# Mutations in a minibinder against a bacterial nicotinate-nucleotide pyrophosphorylase

The target is a probable bacterial nicotinate-nucleotide pyrophosphorylase [carboxylating].

Target sequence: MEWVDDLIAKALREDAPFGDITTEAIVSEKEKGSAVIVAKQEGVICGLPIAAKVFALLDEQSKVDMFAEDGDWVEAGKIVARVEGNLKALLMGERTALNFLQHLSGIATLTREFVEKVEPYGVRIVDTRKTTPLLRSLEKYAVRCGGGFNHRFSLFDGVIVKDNHLRVAGSITEAIKRIKSKAHHLLRIEVEVQNLEQVREALECDVDAILMDNLSPDEVRELVKFVKEWCERKGIRRPLLEVSGGVNLQNVEAFAQTGVDLISVGALTHSPPALDISMEIER

Starting binder sequence: GKARRVRRLARFLQRAAESGEGAPEAARVIRELLDHPQELTAIEQIMLDQLYELVVAGEVRDWEVYIDDEDYLVVKDPDGMVIARIKVEN

Predicted complex (target, then binder):
Amino acid sequence: MEWVDDLIAKALREDAPFGDITTEAIVSEKEKGSAVIVAKQEGVICGLPIAAKVFALLDEQSKVDMFAEDGDWVEAGKIVARVEGNLKALLMGERTALNFLQHLSGIATLTREFVEKVEPYGVRIVDTRKTTPLLRSLEKYAVRCGGGFNHRFSLFDGVIVKDNHLRVAGSITEAIKRIKSKAHHLLRIEVEVQNLEQVREALECDVDAILMDNLSPDEVRELVKFVKEWCERKGIRRPLLEVSGGVNLQNVEAFAQTGVDLISVGALTHSPPALDISMEIER
Amino acid sequence: GKARRVRRLARFLQRAAESGEGAPEAARVIRELLDHPQELTAIEQIMLDQLYELVVAGEVRDWEVYIDDEDYLVVKDPDGMVIARIKVEN
């Protein structure tokens, strides 16, 4: 069994562990049907192949015709797919298929909104680990569909030295020393900073990235200016500069104007609104 | 292209499954594949995301890694779950 099929099977078991009482009462076993999946709201479609697998797991004979691809901008009213097959399977699978499609499309659409606001400044929008439990792989895929980029996938996928780590180690210098003695050569190292003193120390440790967390755009601008001038004066390669914390559609442009390379946005995956998508039986 | 990257991934994953060495290199190749999303189906991208997460966690020992009769790289965990199935050539 493929991992994706297992995920979908579990989602179907949640909704219809013993079938669909209403459909069983109305629809005979042999009835065939056709349905269209319709975007009711404009946005970025994401998750069409997942939705197709929902119907395939319920009815091996199902046929799905797709009229859009994941990552496409769709207008309200667009028919994105047609599903043909056993009518009981169409009705039983509808909510599960739309749950995946609406959620993933919501992430992709919100990501696209952020990406478009920062495009003039050459800044990348990145995601976080603030994902729906167990759905991280799908959600990070949806961020890419929206034009965003993925931050580390897990605690093992990169080093971020945070405030609590610094309290344990005593300093940025000591923390980095311990990490470099144990980390393999392909592992990137990022340090979270709050002020100029920490920025200076991080720069002296030759880290790959500096994360400015929960600072104002003015504070970020000042730290970015210092980093760029310091690295130019020393003739060294500048680390990547990332902003996080409190970023939303209203303030993201101000952060993008500070000269950072990356803006991470937890809201892309922890609180995206679903895209409005429906399924309509054709008769 | 894709075929070269997928075959490289297979070799690094096989090494990692057998000896525990090669997981960082495998992770890098997965990122390279994802940097060319136009060469991948949506399902392949999702499976590569899941595979990446497990590989960077070091959960690769005793995996079964092979190229099947249909020219797919297949990656199975010790319980027989197919973590990823990636077409070698489009």

All structures and binding effects below are computed by a model that predicts and assesses the interface, and none is measured.

## Strand 3 and helix 2

The first candidate carries G80->N in strand 3 of the binder. Predicted binding is essentially unaffected, and the starting design remains the running best. Glycine and asparagine both only graze target M1, so the added amide appears to find no useful partner.

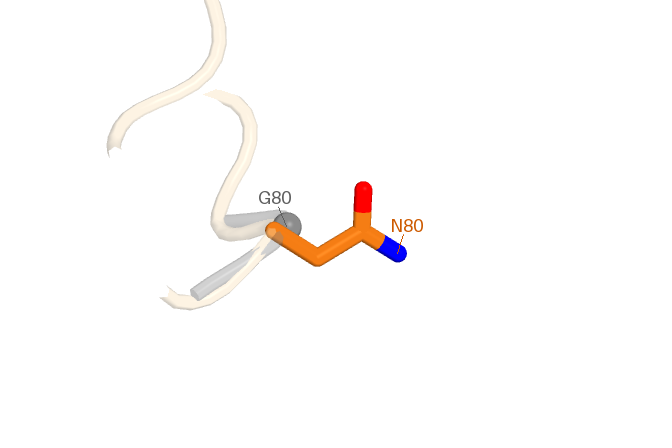
G80->N is shown with the old side chain gray and the new one orange; target residues, blue in the close-ups, are too distant to be drawn here. These views use one predicted model apiece and draw its polar contacts as dashes; the text goes by what most predictions agree on, which may be fewer bonds.

P24->E, in helix 2, brings no appreciable change in predicted binding and is not kept. Glutamate rests against target H184, as proline does. Elsewhere, binder D35 gains a salt bridge to target R152, but binder R31 brings a like charge near that arginine, and binder D49 and Y52 lose contact with target F153. These shifts may offset one another.

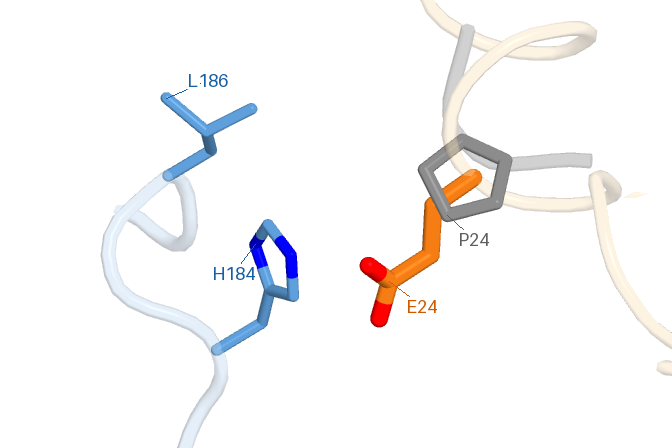
P24->E is shown with target H184 and L186.

The V82->L candidate is compared with the running best, and its predicted binding is judged far worse. In strand 3, V82 forms backbone hydrogen bonds with the backbone of target M1 and W3 and lies against M1 and E2. With leucine, the model cannot place the binder reliably. Valine's β-branched side chain favors an extended backbone and may support this pairing better, and it stays.

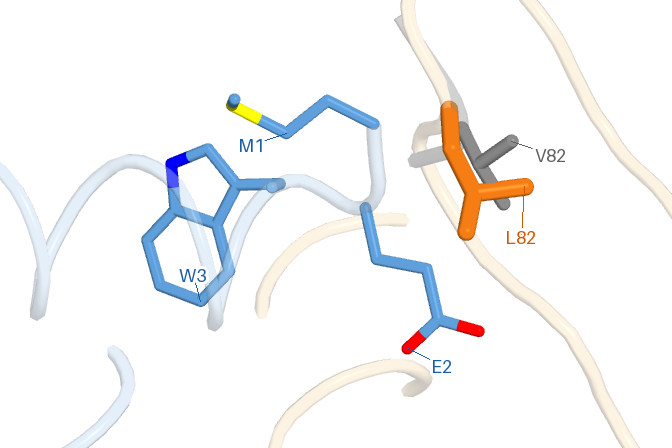
V82->L is laid onto the earlier design's pose beside target M1, E2 and W3.

At the next strand position, I83->A weakens predicted binding and is discarded. Either side chain only brushes target W3, but binder M81 loses its contact with target E2, and binder V82 no longer nestles against target M1. The isoleucine may therefore act indirectly, by holding the strand in position.

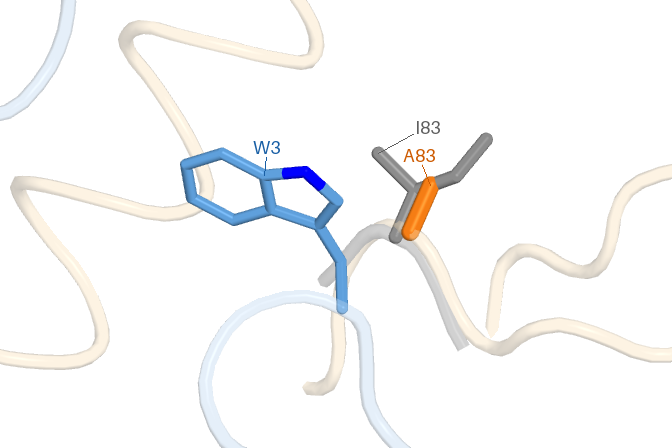
I83->A is shown with target W3.

Once M81->S is introduced, the binder is predicted to hold the target far more loosely. The methionine reaches from strand 3 across target E2, W3 and D6, whereas the serine candidate has no dependable bound arrangement. A short, polar side chain probably cannot replace that nonpolar surface, and M81 is retained.

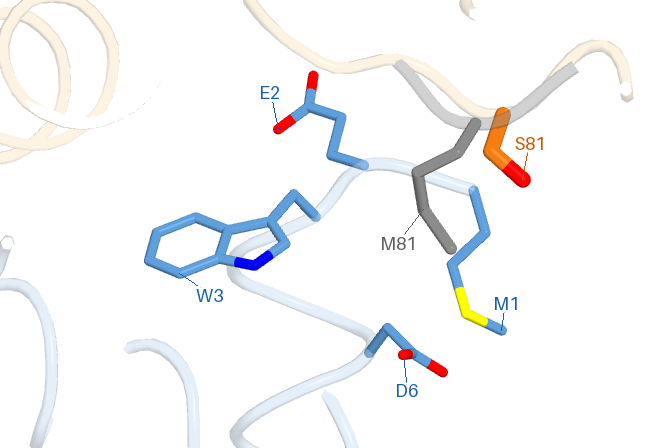
M81->S is laid onto the earlier design's pose beside target M1, E2, W3 and D6.

## Helix 3 and the contact with target H184

With A42->F included, the binder is expected to fall far short of the running best. A42, in helix 3, sits against target P49 and Y141, and the phenylalanine candidate yields no trustworthy complex. The likely reason is that a site suited to a methyl group has no room for a ring. Alanine stays.

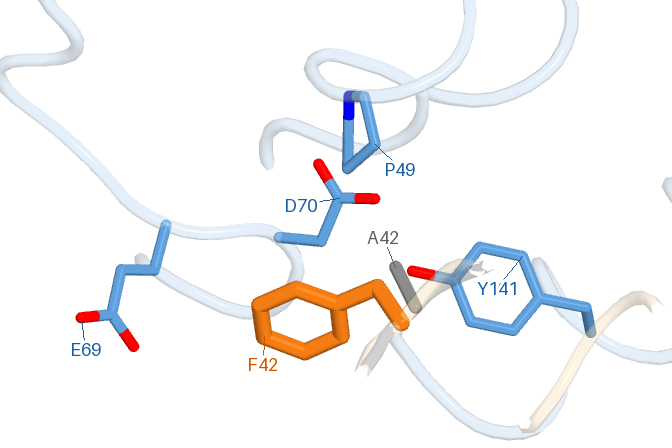
A42->F is shown with target P49, E69, D70 and Y141.

The next candidate carries P24->A in helix 2. Modelled binding is about the same, so proline remains. Proline's contact with target H184 gives way to a light touch on H184 and L186, and binder V82 ceases to rest against target M1. Since glutamate is also tolerated, position 24 seems to contribute little that is specific.

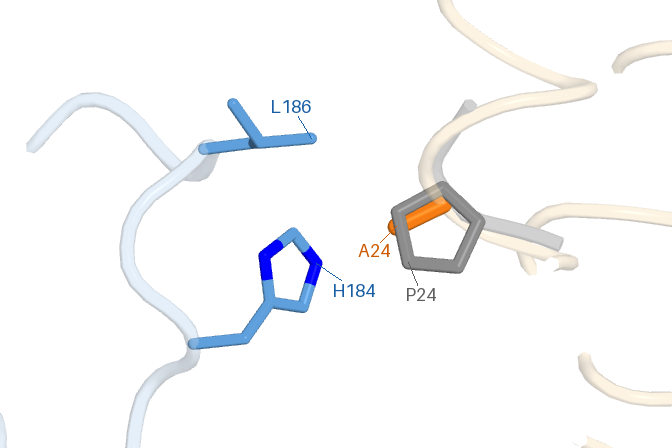
P24->A is shown with target H184 and L186.

V56->W, in helix 3, gives no real change in predicted binding and is not carried forward. Tryptophan keeps valine's contacts with target F156 and D157, reaches target L187 and adds a hydrogen bond to D157. The site evidently has room for a large side chain, but the contacts do not explain why the additions bring no benefit.

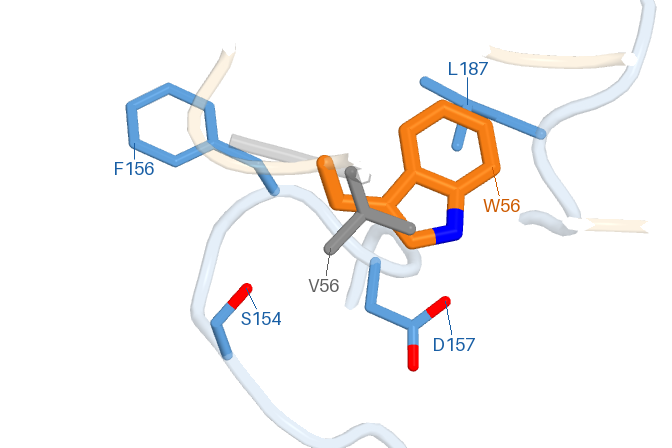
V56->W is shown with target S154, F156, D157 and L187.

## The helix 3 face and strand 3

The D49->E candidate is assessed against the running best, and its computed binding is far worse. In helix 3, D49 lies against target S137 and F153 and forms a salt bridge with target R144. Glutamate preserves the charge, yet the model finds no convincing placement for the binder. This suggests that the site cannot accommodate the extra methylene group, and the mutation is dropped.

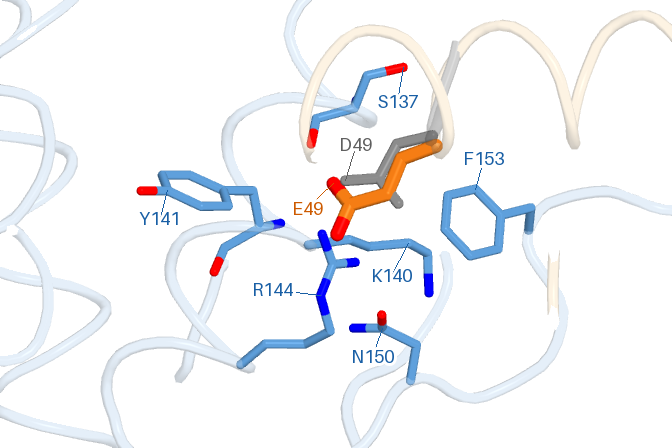
D49->E is laid onto the earlier design's pose among target S137, K140, Y141, R144, N150 and F153.

Earlier in the same helix, I43->V weakens predicted binding and is set aside. Isoleucine contacts both P49 and K53 of the target, while valine, one carbon smaller, keeps only K53. The lost nonpolar contact with the proline ring plausibly accounts for the decline, which occurs despite a new contact between binder R28 and target L186.

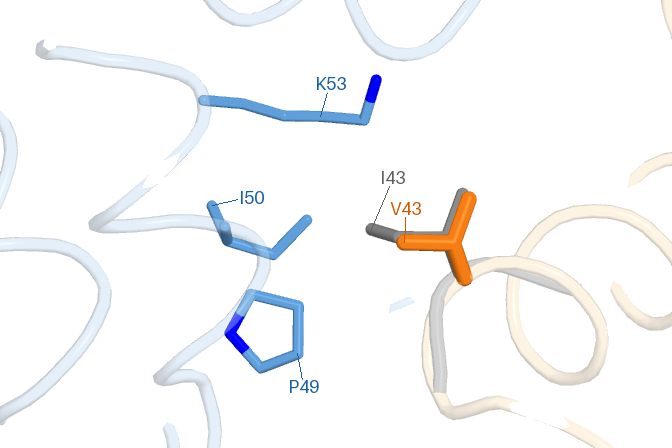
I43->V is shown with target P49, I50 and K53.

When M81->F is made in strand 3, the modelled binder grips the target far more loosely, so methionine is kept. The ring still meets target W3 and D6 but exchanges E2 for M1, a shift that hardly explains so large a loss. Taken with the serine result, it suggests that the site prefers a long, flexible nonpolar chain, and that hydrophobic bulk alone is insufficient.

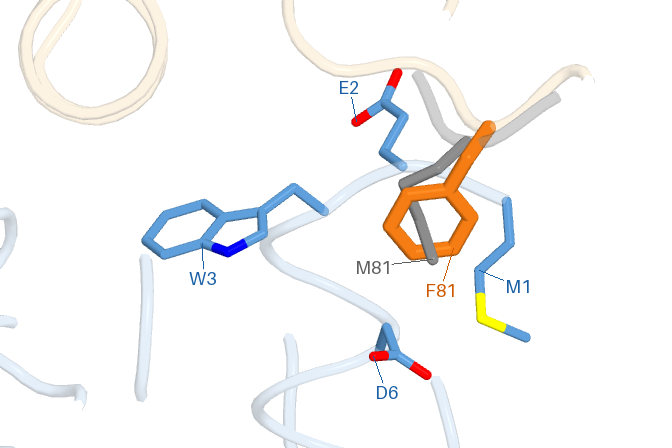
M81->F is shown with target M1, E2, W3 and D6.

As long as D49->N is included, the binder is predicted to outbind the running best, and this candidate takes its place. Asparagine keeps the contacts from helix 3 to target S137 and F153, gives up the salt bridge with R144 and gains a hydrogen bond to the S137 backbone.

Asparagine is nearly the size of aspartate, but its amide can donate a hydrogen bond, which a carboxylate cannot. Alongside the glutamate result, this implies that length and hydrogen bonding matter more here than negative charge.

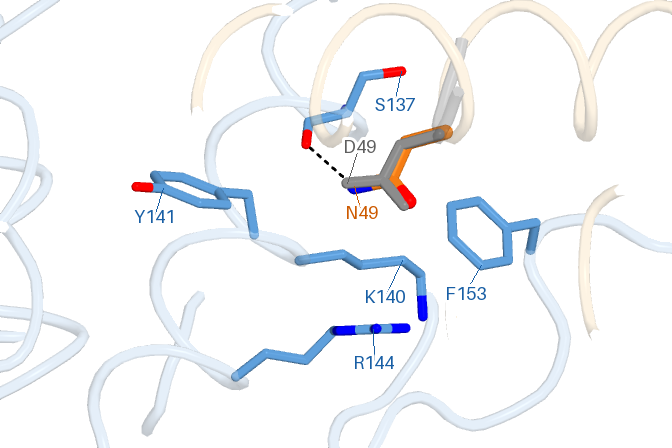
D49->N is shown with target S137, K140, Y141, R144 and F153.

## Along helix 2

Here R28->K is examined in the binder that now carries N49. Predicted binding is largely unaffected, and arginine is retained. In the running best, R28 leans on target L186, whereas lysine keeps the positive charge but makes no lasting contact with the target. The contact with L186 thus appears dispensable.

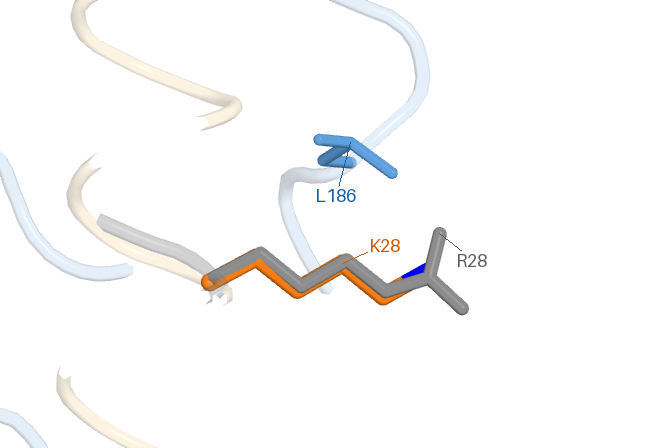
R28->K is shown with target L186.

D35->L makes for a binder of about equal predicted strength and is not adopted. Neither aspartate nor leucine engages the target consistently from this helix 2 position, which is probably why exchanging a charge for a hydrophobic group matters so little.

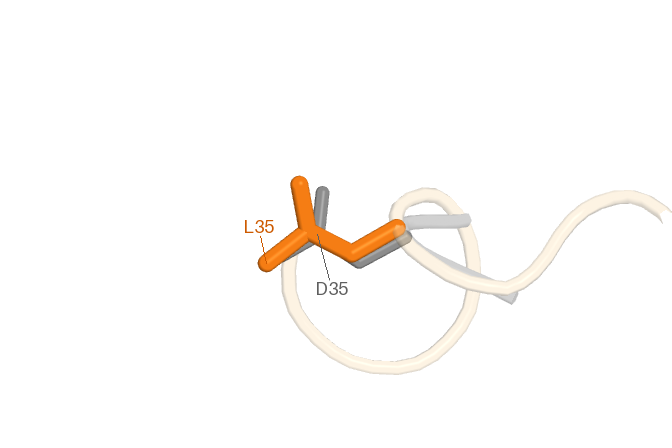
D35->L is shown, with no target residue near enough to be drawn.

## Helix 3 opposite target W3

The I46->W candidate is weighed against the running best, and its predicted binding is far poorer. I46 fits into a hydrophobic patch formed by target W3, I50, L138 and Y141. With tryptophan, the binder's position on the target becomes uncertain, most likely because the indole is too large for the space that isoleucine fills. I46 stays.

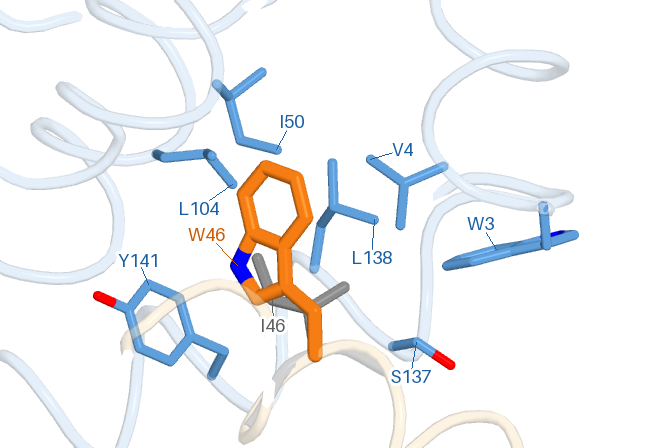
I46->W is laid onto the earlier design's pose among target W3, V4, I50, L104, S137, L138 and Y141.

One helical turn further on, Q50->Y strengthens predicted binding and joins N49 in the running best. Glutamine lies against target W3 and hydrogen-bonds to target S137 through both its backbone and its side chain. Tyrosine keeps the W3 contact and the backbone bond but loses the side-chain bond. Its ring may offer the tryptophan a broader surface that outweighs this loss, although no new contact partner appears to support that reading.

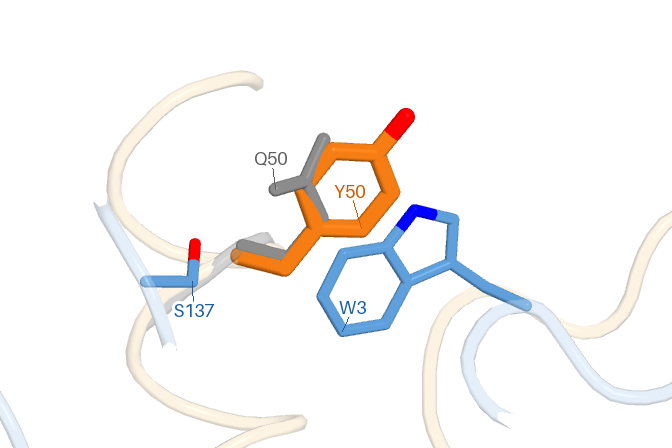
Q50->Y is shown with target W3 and S137.

## The whole interface

The best design overall carries D49->N and Q50->Y. Its interface is modelled with confidence, and it is predicted to bind far better than the starting design.

Final binder sequence: GKARRVRRLARFLQRAAESGEGAPEAARVIRELLDHPQELTAIEQIMLNYLYELVVAGEVRDWEVYIDDEDYLVVKDPDGMVIARIKVEN

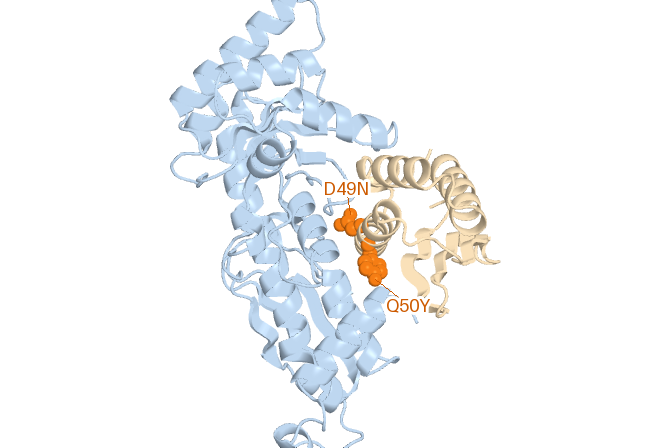
The final complex is shown with the target pale blue, the binder pale orange and the side chains changed by D49->N and Q50->Y as orange spheres.

The predictions favor an interface carried by helix 3 and strand 3 of the binder. On the helix, they favor a small residue at 42 against target P49 and Y141, an isoleucine at 43 that reaches target P49, and an isoleucine at 46 in the hydrophobic patch. Position 49 does best with a short amide that can bond to the backbone of target S137, and position 50 with an aromatic tyrosine beside target W3. On the strand, they favor a flexible methionine at 81, a valine at 82 pairing with the start of the target chain, and an isoleucine at 83 as likely support.

The changes to avoid are large rings at 42, 46 and 81, longer side chains at 49 and 82, and smaller ones at 43, 81 and 83. The mutations tried at 24, 28, 35, 56 and 80 make little predicted difference. At the central positions, the predictions favor closely matched size and shape, where even a single carbon can matter.